# Side-chain substitutions in a minibinder for a Nocardia CdiI domain protein

The starting design is a 75-residue minibinder that sets one helix, a strand and adjoining loops against its target, a CdiI immunity protein domain-containing protein from Nocardia. All structures and binding effects described here are computed, not measured.

Target sequence: MLCMIYPSGNSATRVAQLANIPHENWMQDWPVEVSDPERLDDFARLLLAHKSDWELSYWLLDLVLDSAESHLATTAAQDDPPERTQQLIDTLVAVYEATRAPAIAERLEYWADLENSDPGEMFRVSPLVREARRRVVAQ

Starting design: MARTYPYNDRHYFEAEYLEDERGPYYRLVLFDADGEPVFERPISRKRALSEESDAEAESLVRRAKHFLKERQPDL

A model of the two together, with the target as the first chain:
């Protein structure tokens, strides 16, 4: 009976090394603490490069989506080029298509927050994750 | 200055805008109804992207709500 599966204890350290970001034992919600909207493109490239390794892509997915969440919180819609949004959706589609691991599928559902209809309570990135999901399901 | 955000009937978050040697950051702590920290450590610390912002603090709180529902569903 598996309700929630986390990657091995070394996987966060491996991601921290790949992405050149800190990882400290005191960090309860590590990807939030190290996310950075200015590095969103770099983190997305790492995610795509490792999408078949579920333990690395687990953390990289959080890193990308937490970075995008921060971006959307601080950037006016008129200043956000639509190509960036499309690139993120394309990245998420690629992750949806590549994954065979239940943990990654569950993590994508976490970010999609499908049960939440309140825009003030769901993630700012939830609509983008839902769009990627919709594209994969429609195929 | 610390801002408070509800979590449930018996808990709330406090997001405090602070500064260390690397610059400004938010510290998010979960409190019970008696004003005592629920955990020994903050839920998270995050570099501030700009001057103090309600939108940044709210994003941190949204992530923390989902984190707690996942990791501490009995709170």
């Amino acid at each position: 009976m598996l309700c929630m599966i986390y990657p091995s204890g070394n996987s966060a350290t491996r991601v921290a090394q790949l992405a050149n970001i800190p990882h400290e034992n005191w960090m309860q919600d590590w990807p939030v603490e190290v996310s950075d909207p200015e590095r969103l493109d770099d983190f997305a490239r790492l995610l795509l490069a490792h999408k078949s390794d579920w333990e690395l892509s687990y953390w990289l997915l959080d890193l990308v989506l937490d970075s995008a969440e921060s971006h959307l919180a601080t950037t006016a819609a008129q200043d956000d080029p639509p190509e960036r949004t499309q690139q993120l959706i394309d990245t998420l589609v690629a992750v949806y298509e590549a994954t065979r691991a239940p943990a990654i599928a569950e993590r994508l559902e976490y970010w999609a927050d499908l049960e939440n209809s309140d825009p003030g309570e769901m993630f700012r990135v939830s609509p983008l994750v839902r769009e990627a999901r919709r594209r994969v399901v429609a195929q | 200055m610390a801002r408070t955000y509800p979590y449930n009937d018996r808990h709330y978050f406090e997001a405090e805008y602070l500064e260390d040697e690397r610059g400004p950051y938010y510290r998010l702590v979960l409190f019970d109804a008696d004003g005592e920290p629920v955990f020994e450590r903050p839920i998270s610390r995050k570099r501030a992207l700009s001057e103090e912002s309600d939108a940044e603090a709210e994003s941190l709180v949204r992530r923390a709500k989902h984190f707690l529902k996942e990791r501490q569903p009995d709170l």

On the binder helix, Arg63 lies among the target's Val32, Tyr110, Trp111 and Phe123 and forms salt bridges with Asp29, Asp62 and Asp66. The binder's Arg62, Lys65 and His66 face the target stretch from Asp113 to Arg124. Binder residues 41 to 46 run alongside target residues 25 to 35.

## The strand and the basic helix face

Trial 1 puts proline in place of the binder's Ser44, and the predicted interaction weakens. Packing moves from target Glu33 to Asp29, and binder Lys46 loses a hydrogen bond to the backbone of target Ser35. Proline's constrained backbone may suit this strand poorly.

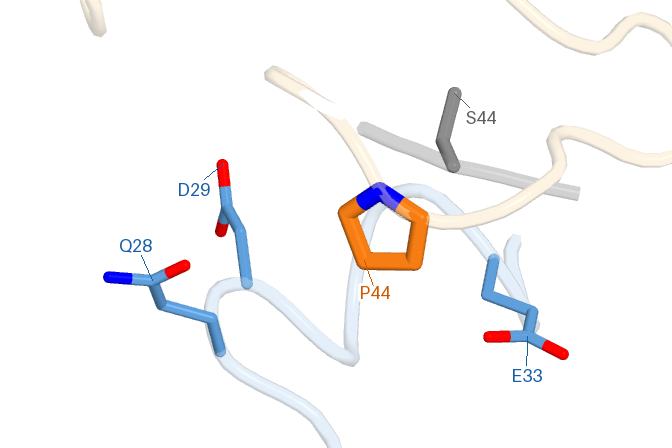
Proline (orange) in place of Ser44 (gray), with target Gln28, Asp29 and Glu33 (blue). The close-ups each come from a single predicted structure, whose polar contacts are dashed; the discussion ignores those that don't recur across predictions.

Trial 2 combines proline in place of Ser44 with lysine in place of His66, shifting predicted binding unfavorably. The original histidine rests against target Tyr110 and Phe123 and hydrogen-bonds to Asp113. The variant cannot be placed reliably, so its contacts are unknown.

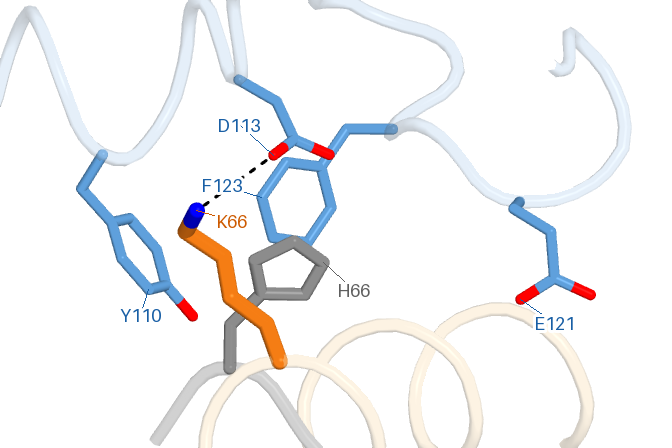
Lysine in place of His66, with target Tyr110, Asp113, Glu121 and Phe123.

In trial 3, histidine in place of Lys65 is predicted to reduce affinity. The new arrangement is uncertain, but a shorter, mostly neutral histidine is unlikely to keep lysine's salt bridge with target Glu121.

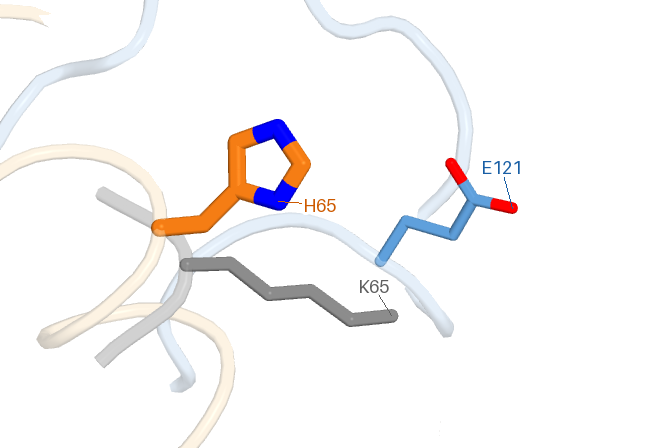
Histidine in place of Lys65, with target Glu121.

With tyrosine in place of Phe39 and lysine in place of His66, computed binding in trial 4 comes out weaker than for the starting design. Binder Phe39 only grazes target Gln28, so the histidine has more to lose, but no dependable model shows what either replacement does.

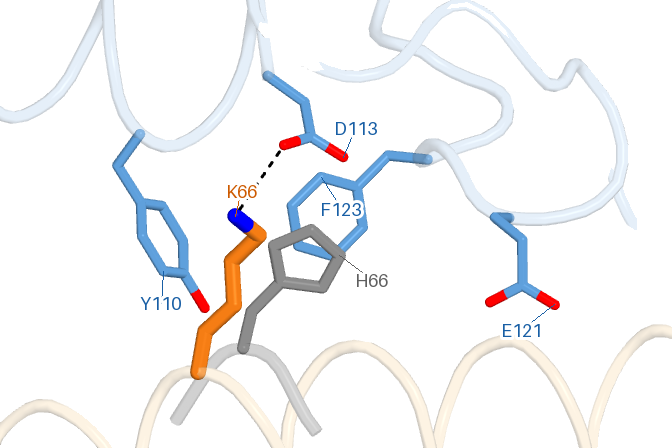
Lysine in place of His66, near target Tyr110, Asp113 and Phe123.

Modelling trial 5, alanine in place of Lys46 and methionine in place of Glu56, suggests poorer binding. The lysine hydrogen-bonds to target Val32 and Ser35, and the glutamate lies against Thr74. Alanine cannot supply those side-chain bonds, a plausible cost, although the variant's placement is unresolved.

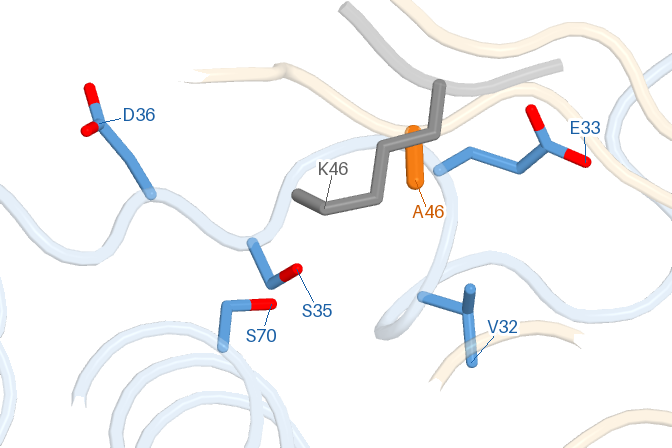
Alanine in place of Lys46, with target Val32, Glu33 and Ser35.

Trial 6, with methionine in place of Ile43 and isoleucine in place of Arg45, is expected to bind more tightly. Position 43 stays at the margin of the interface and position 45 keeps its backbone hydrogen bond to target Glu33, so the contacts do not explain the gain. Both substitutions are carried forward.

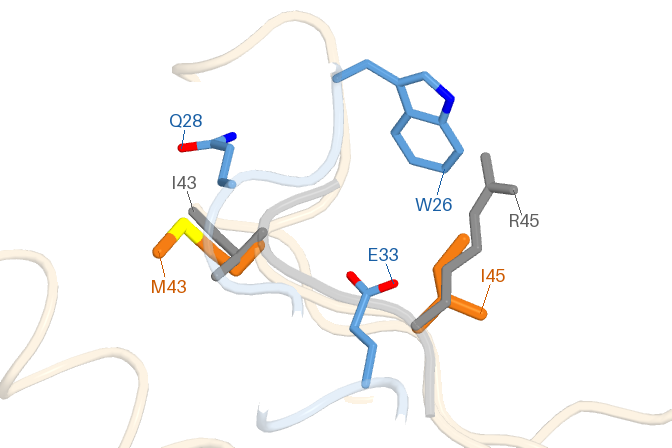
Methionine in place of Ile43 and isoleucine in place of Arg45, with target Trp26, Gln28 and Glu33.

Once trial 7 introduces arginine in place of Ile45 and tyrosine in place of Lys65, the predicted interaction weakens greatly against the best design so far. No reliable complex emerges. Tyrosine lacks the charge that pairs with target Glu121, but this trial alone cannot separate the substitutions.

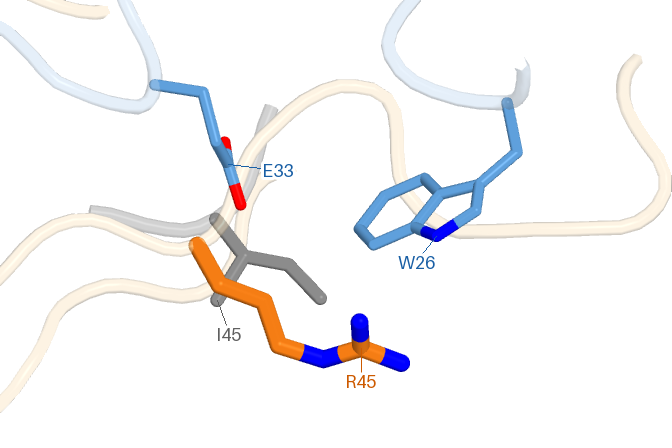
Arginine in place of Ile45, with target Trp26 and Glu33.

## Around target Asp29, Glu33 and Tyr110

In trial 8, asparagine in place of Phe67 shifts predicted binding favorably and is carried forward. The phenyl ring lies against target Gln28 and Asp29, whereas the amide hydrogen-bonds to Asp29 and Tyr110. Target Asp29 also changes salt-bridge partner, from binder Arg63 to Arg71. A small polar group seems to suit this acidic spot better than a nonpolar ring.

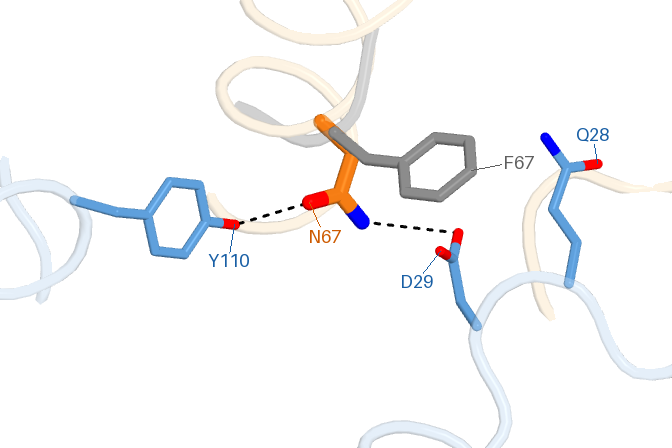
Asparagine in place of Phe67, with target Gln28, Asp29 and Tyr110.

Trial 9, arginine in place of Ile45 alone, is predicted to be roughly neutral for affinity, and isoleucine stays. Either residue bonds to target Glu33 through its backbone. By inference, the gain in trial 6 owes more to binder Met43 and the loss in trial 7 to Tyr65, although those designs lack Asn67.

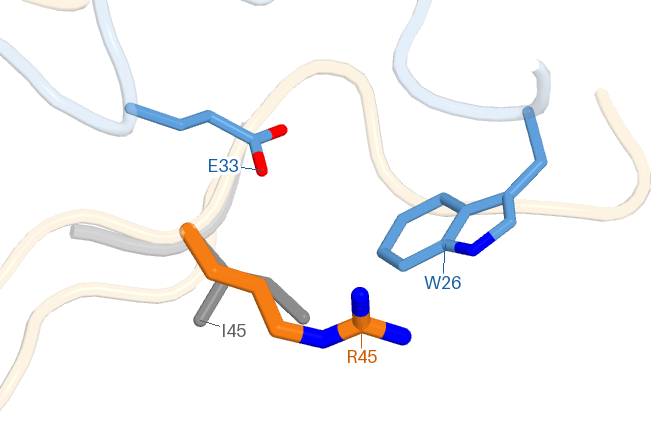
Arginine in place of Ile45, beside target Trp26 and Glu33.

With proline in place of Ser44 and lysine in place of His66, trial 10 comes out weaker in predicted binding than the best design so far. Lysine keeps the packing against target Tyr110 and Phe123 and forms a salt bridge with Asp113, but binder Ile45 loses its backbone bond to target Glu33. Given trial 1, a disturbed strand is a plausible cause.

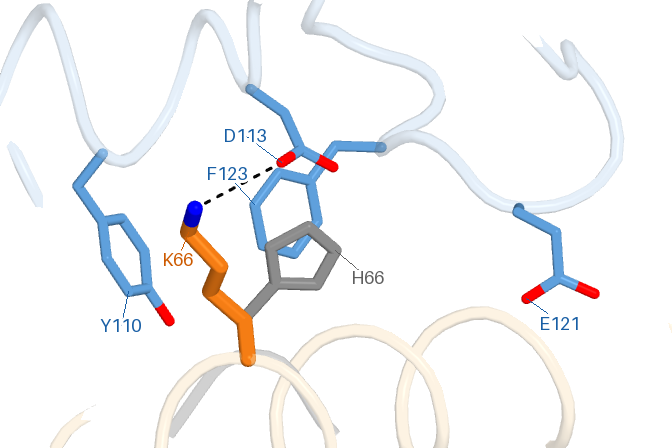
Lysine in place of His66, beside target Tyr110, Asp113 and Phe123.

## The helix arginines

Modelling phenylalanine in place of Ala55 and asparagine in place of Arg71, in trial 11, suggests much poorer binding. Position 55 still meets target Ala73 but loses its backbone hydrogen bond to Arg124. Position 71 gives up the salt bridge with target Asp29 and finds no lasting partner. Either loss could matter.

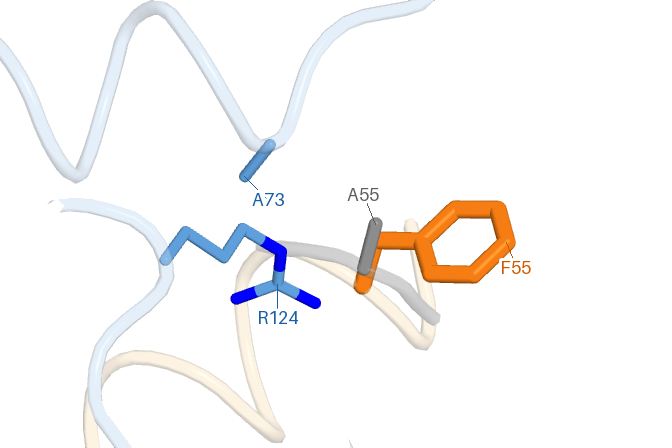
Phenylalanine in place of Ala55, with target Ala73 and Arg124.

One would expect trial 12, lysine in place of Arg63, to bind far more weakly. Lysine retains the nonpolar packing and the bridge to target Asp66, but loses the bridge to Asp62 and the hydrogen bond to Tyr110. It pairs with target Asp29, which binder Arg71 no longer does. Charge alone appears insufficient: arginine's broad guanidinium group can link partners that a single amine cannot.

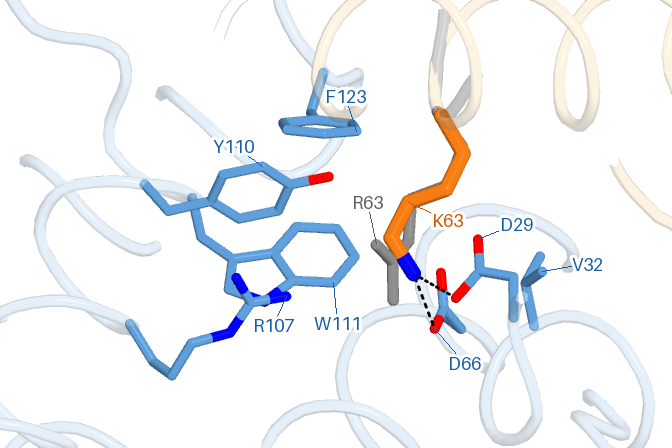
Lysine in place of Arg63, with target Asp29, Asp66, Tyr110, Trp111 and Phe123.

Once lysine in place of Arg62 and methionine in place of Glu70 are introduced in trial 13, the modelled interaction weakens. Lysine still bonds to the target backbone at Gly120 and Met122 but misses Pro119. Methionine trades a salt bridge with target Arg107 for packing against Met4. Both remove polar contacts, and neither is tested alone.

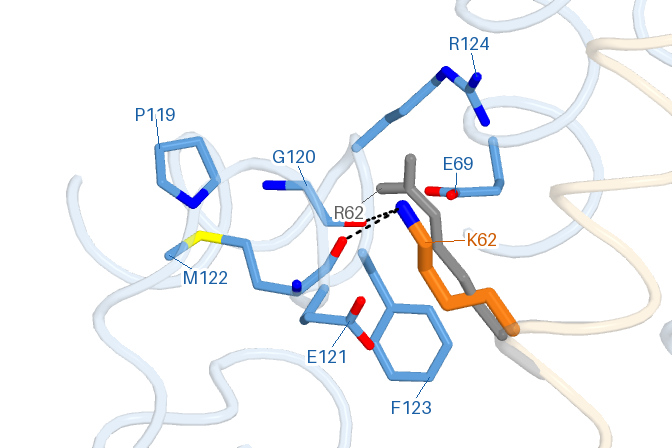
Lysine in place of Arg62, with target Pro119, Gly120 and Met122.

## The strand, the adjoining loop and the helix

In trial 14, tyrosine in place of Met43 and valine in place of Glu56 shift predicted binding favorably, and both are carried forward. Tyrosine, like methionine, only brushes the target, and valine touches target Thr74 less than glutamate does. Nearby, binder Ile45 and Arg47 gain backbone-to-backbone hydrogen bonds with target Glu33. The pair may therefore act indirectly, by letting the strand settle differently.

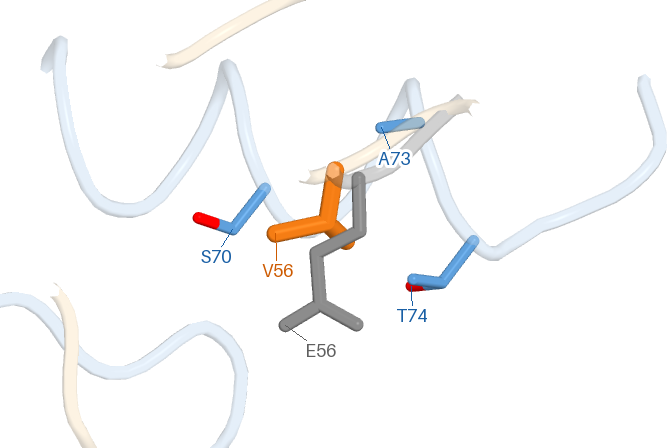
Valine in place of Glu56, with target Ser70, Ala73 and Thr74.

Methionine in place of Lys65, in trial 15, is predicted to reduce affinity sharply. Similar in length but uncharged, it loses the salt bridge with target Glu121 and makes no stable contact. The backbone pairing with target Glu33 also disappears. Together with the histidine and tyrosine variants, this points to a need for positive charge here.

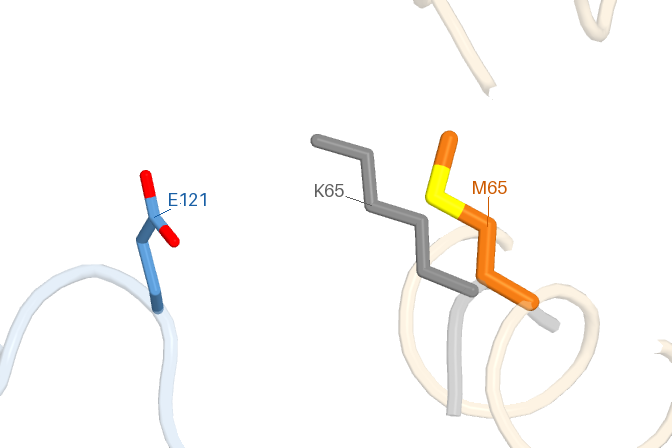
Methionine in place of Lys65, with target Glu121.

With threonine in place of Ser53, computed binding in trial 16 comes out far weaker. A faint contact with target Thr74 is lost, as is the backbone pairing with Glu33. The branched side chain may reshape the binder loop, but the local contacts do not explain so large an effect.

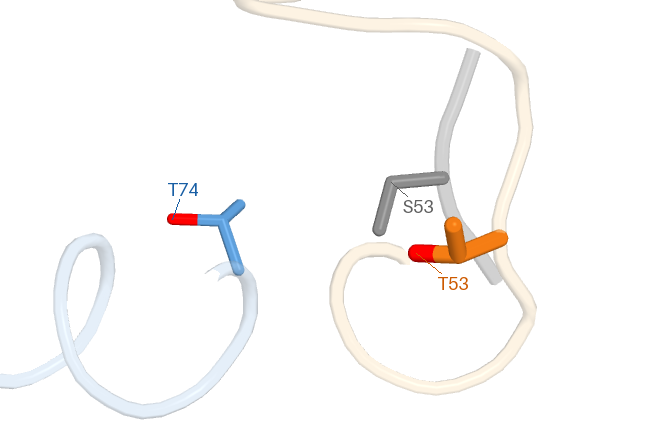
Threonine in place of Ser53, with target Thr74.

Modelling trial 17, proline in place of Arg63 and leucine in place of His66, suggests much poorer binding and yields no trustworthy placement. Neither replacement can reproduce the polar bonds to target Asp62, Asp66 and Asp113, and proline probably distorts the helix too.

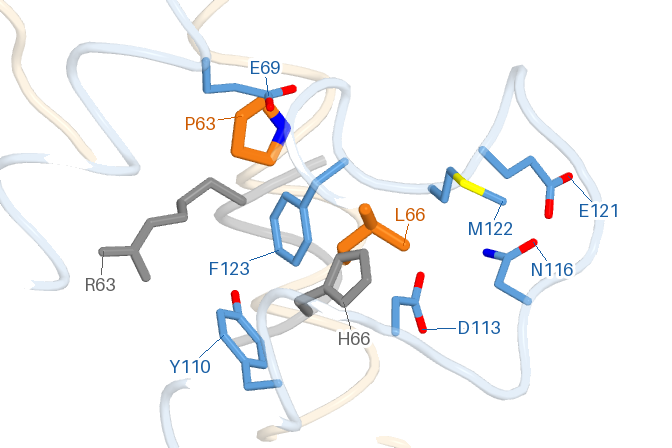
Proline in place of Arg63 and leucine in place of His66, with target Tyr110, Asp113 and Phe123.

Trial 18, with leucine in place of Ala48 and valine in place of Leu60, is expected to bind far more weakly. Valine gains packing against target Val32, but position 48 loses touch with target Asp36, and the pairing with Glu33 is again absent. A bulkier loop residue or valine's low helix preference could be responsible.

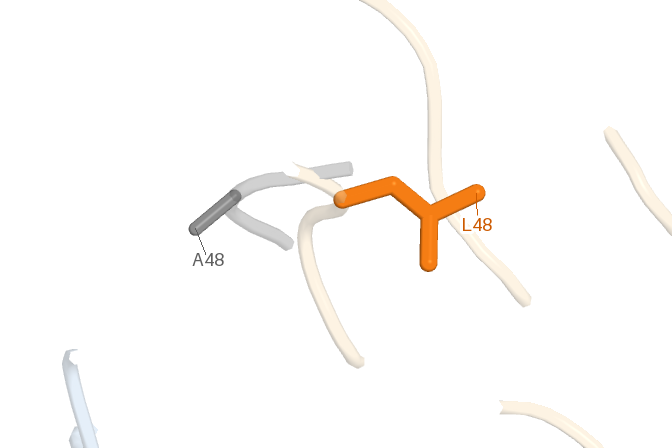
Leucine in place of Ala48, with the old binder overlaid on the new pose and no target residue near enough to draw.

Once trial 19 introduces valine in place of Lys46 and tyrosine in place of Glu70, the predicted interaction weakens greatly. Valine rests on target Val32 but loses lysine's hydrogen bonds to Ser35, and the pairing with Glu33 goes too. Position 70 is marginal before and after, so the lysine seems the likelier loss, consistent with trial 5.

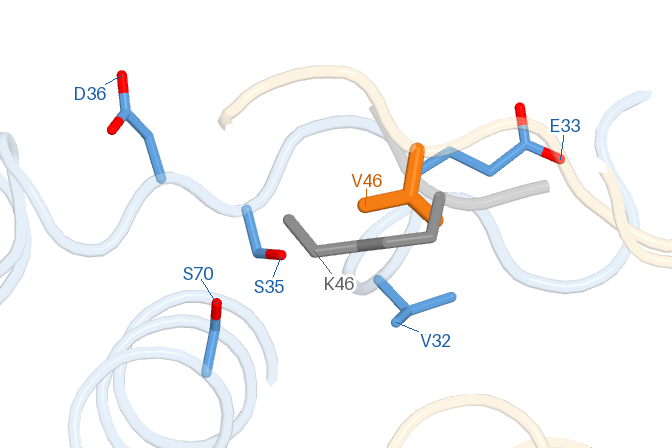
Valine in place of Lys46, with target Val32, Glu33 and Ser35.

## The whole interface

The best design overall comes from trial 14 and differs from the start by Tyr43, Ile45, Val56 and Asn67. Its predicted binding is far better than the starting design's, and its interface is modelled with confidence.

Final design: MARTYPYNDRHYFEAEYLEDERGPYYRLVLFDADGEPVFERPYSIKRALSEESDAVAESLVRRAKHNLKERQPDL

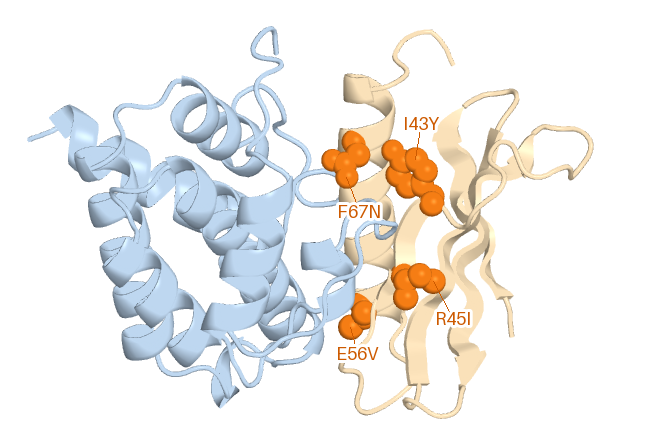
The final complex, with the target pale blue, the binder pale orange and side chains that differ from the start as orange spheres.

The predictions favor a binder helix that meets this acidic surface with well-placed positive and polar groups. Single substitutions give the clearest evidence: arginine at 63 for target Asp62, Asp66 and Tyr110, lysine at 65 for Glu121, and asparagine at 67 for Asp29 and Tyr110. Paired substitutions suggest, less firmly, keeping the binder's Lys46, Arg62, His66 and Arg71 for their hydrogen bonds and salt bridges.

Along the strand, the predictions favor backbone pairing of binder positions 45 and 47 with target Glu33, which appears when Tyr43 and Val56 arrive together. They disfavor proline at 44, uncharged residues at 65, and even the conservative-looking lysine at 63 or threonine at 53.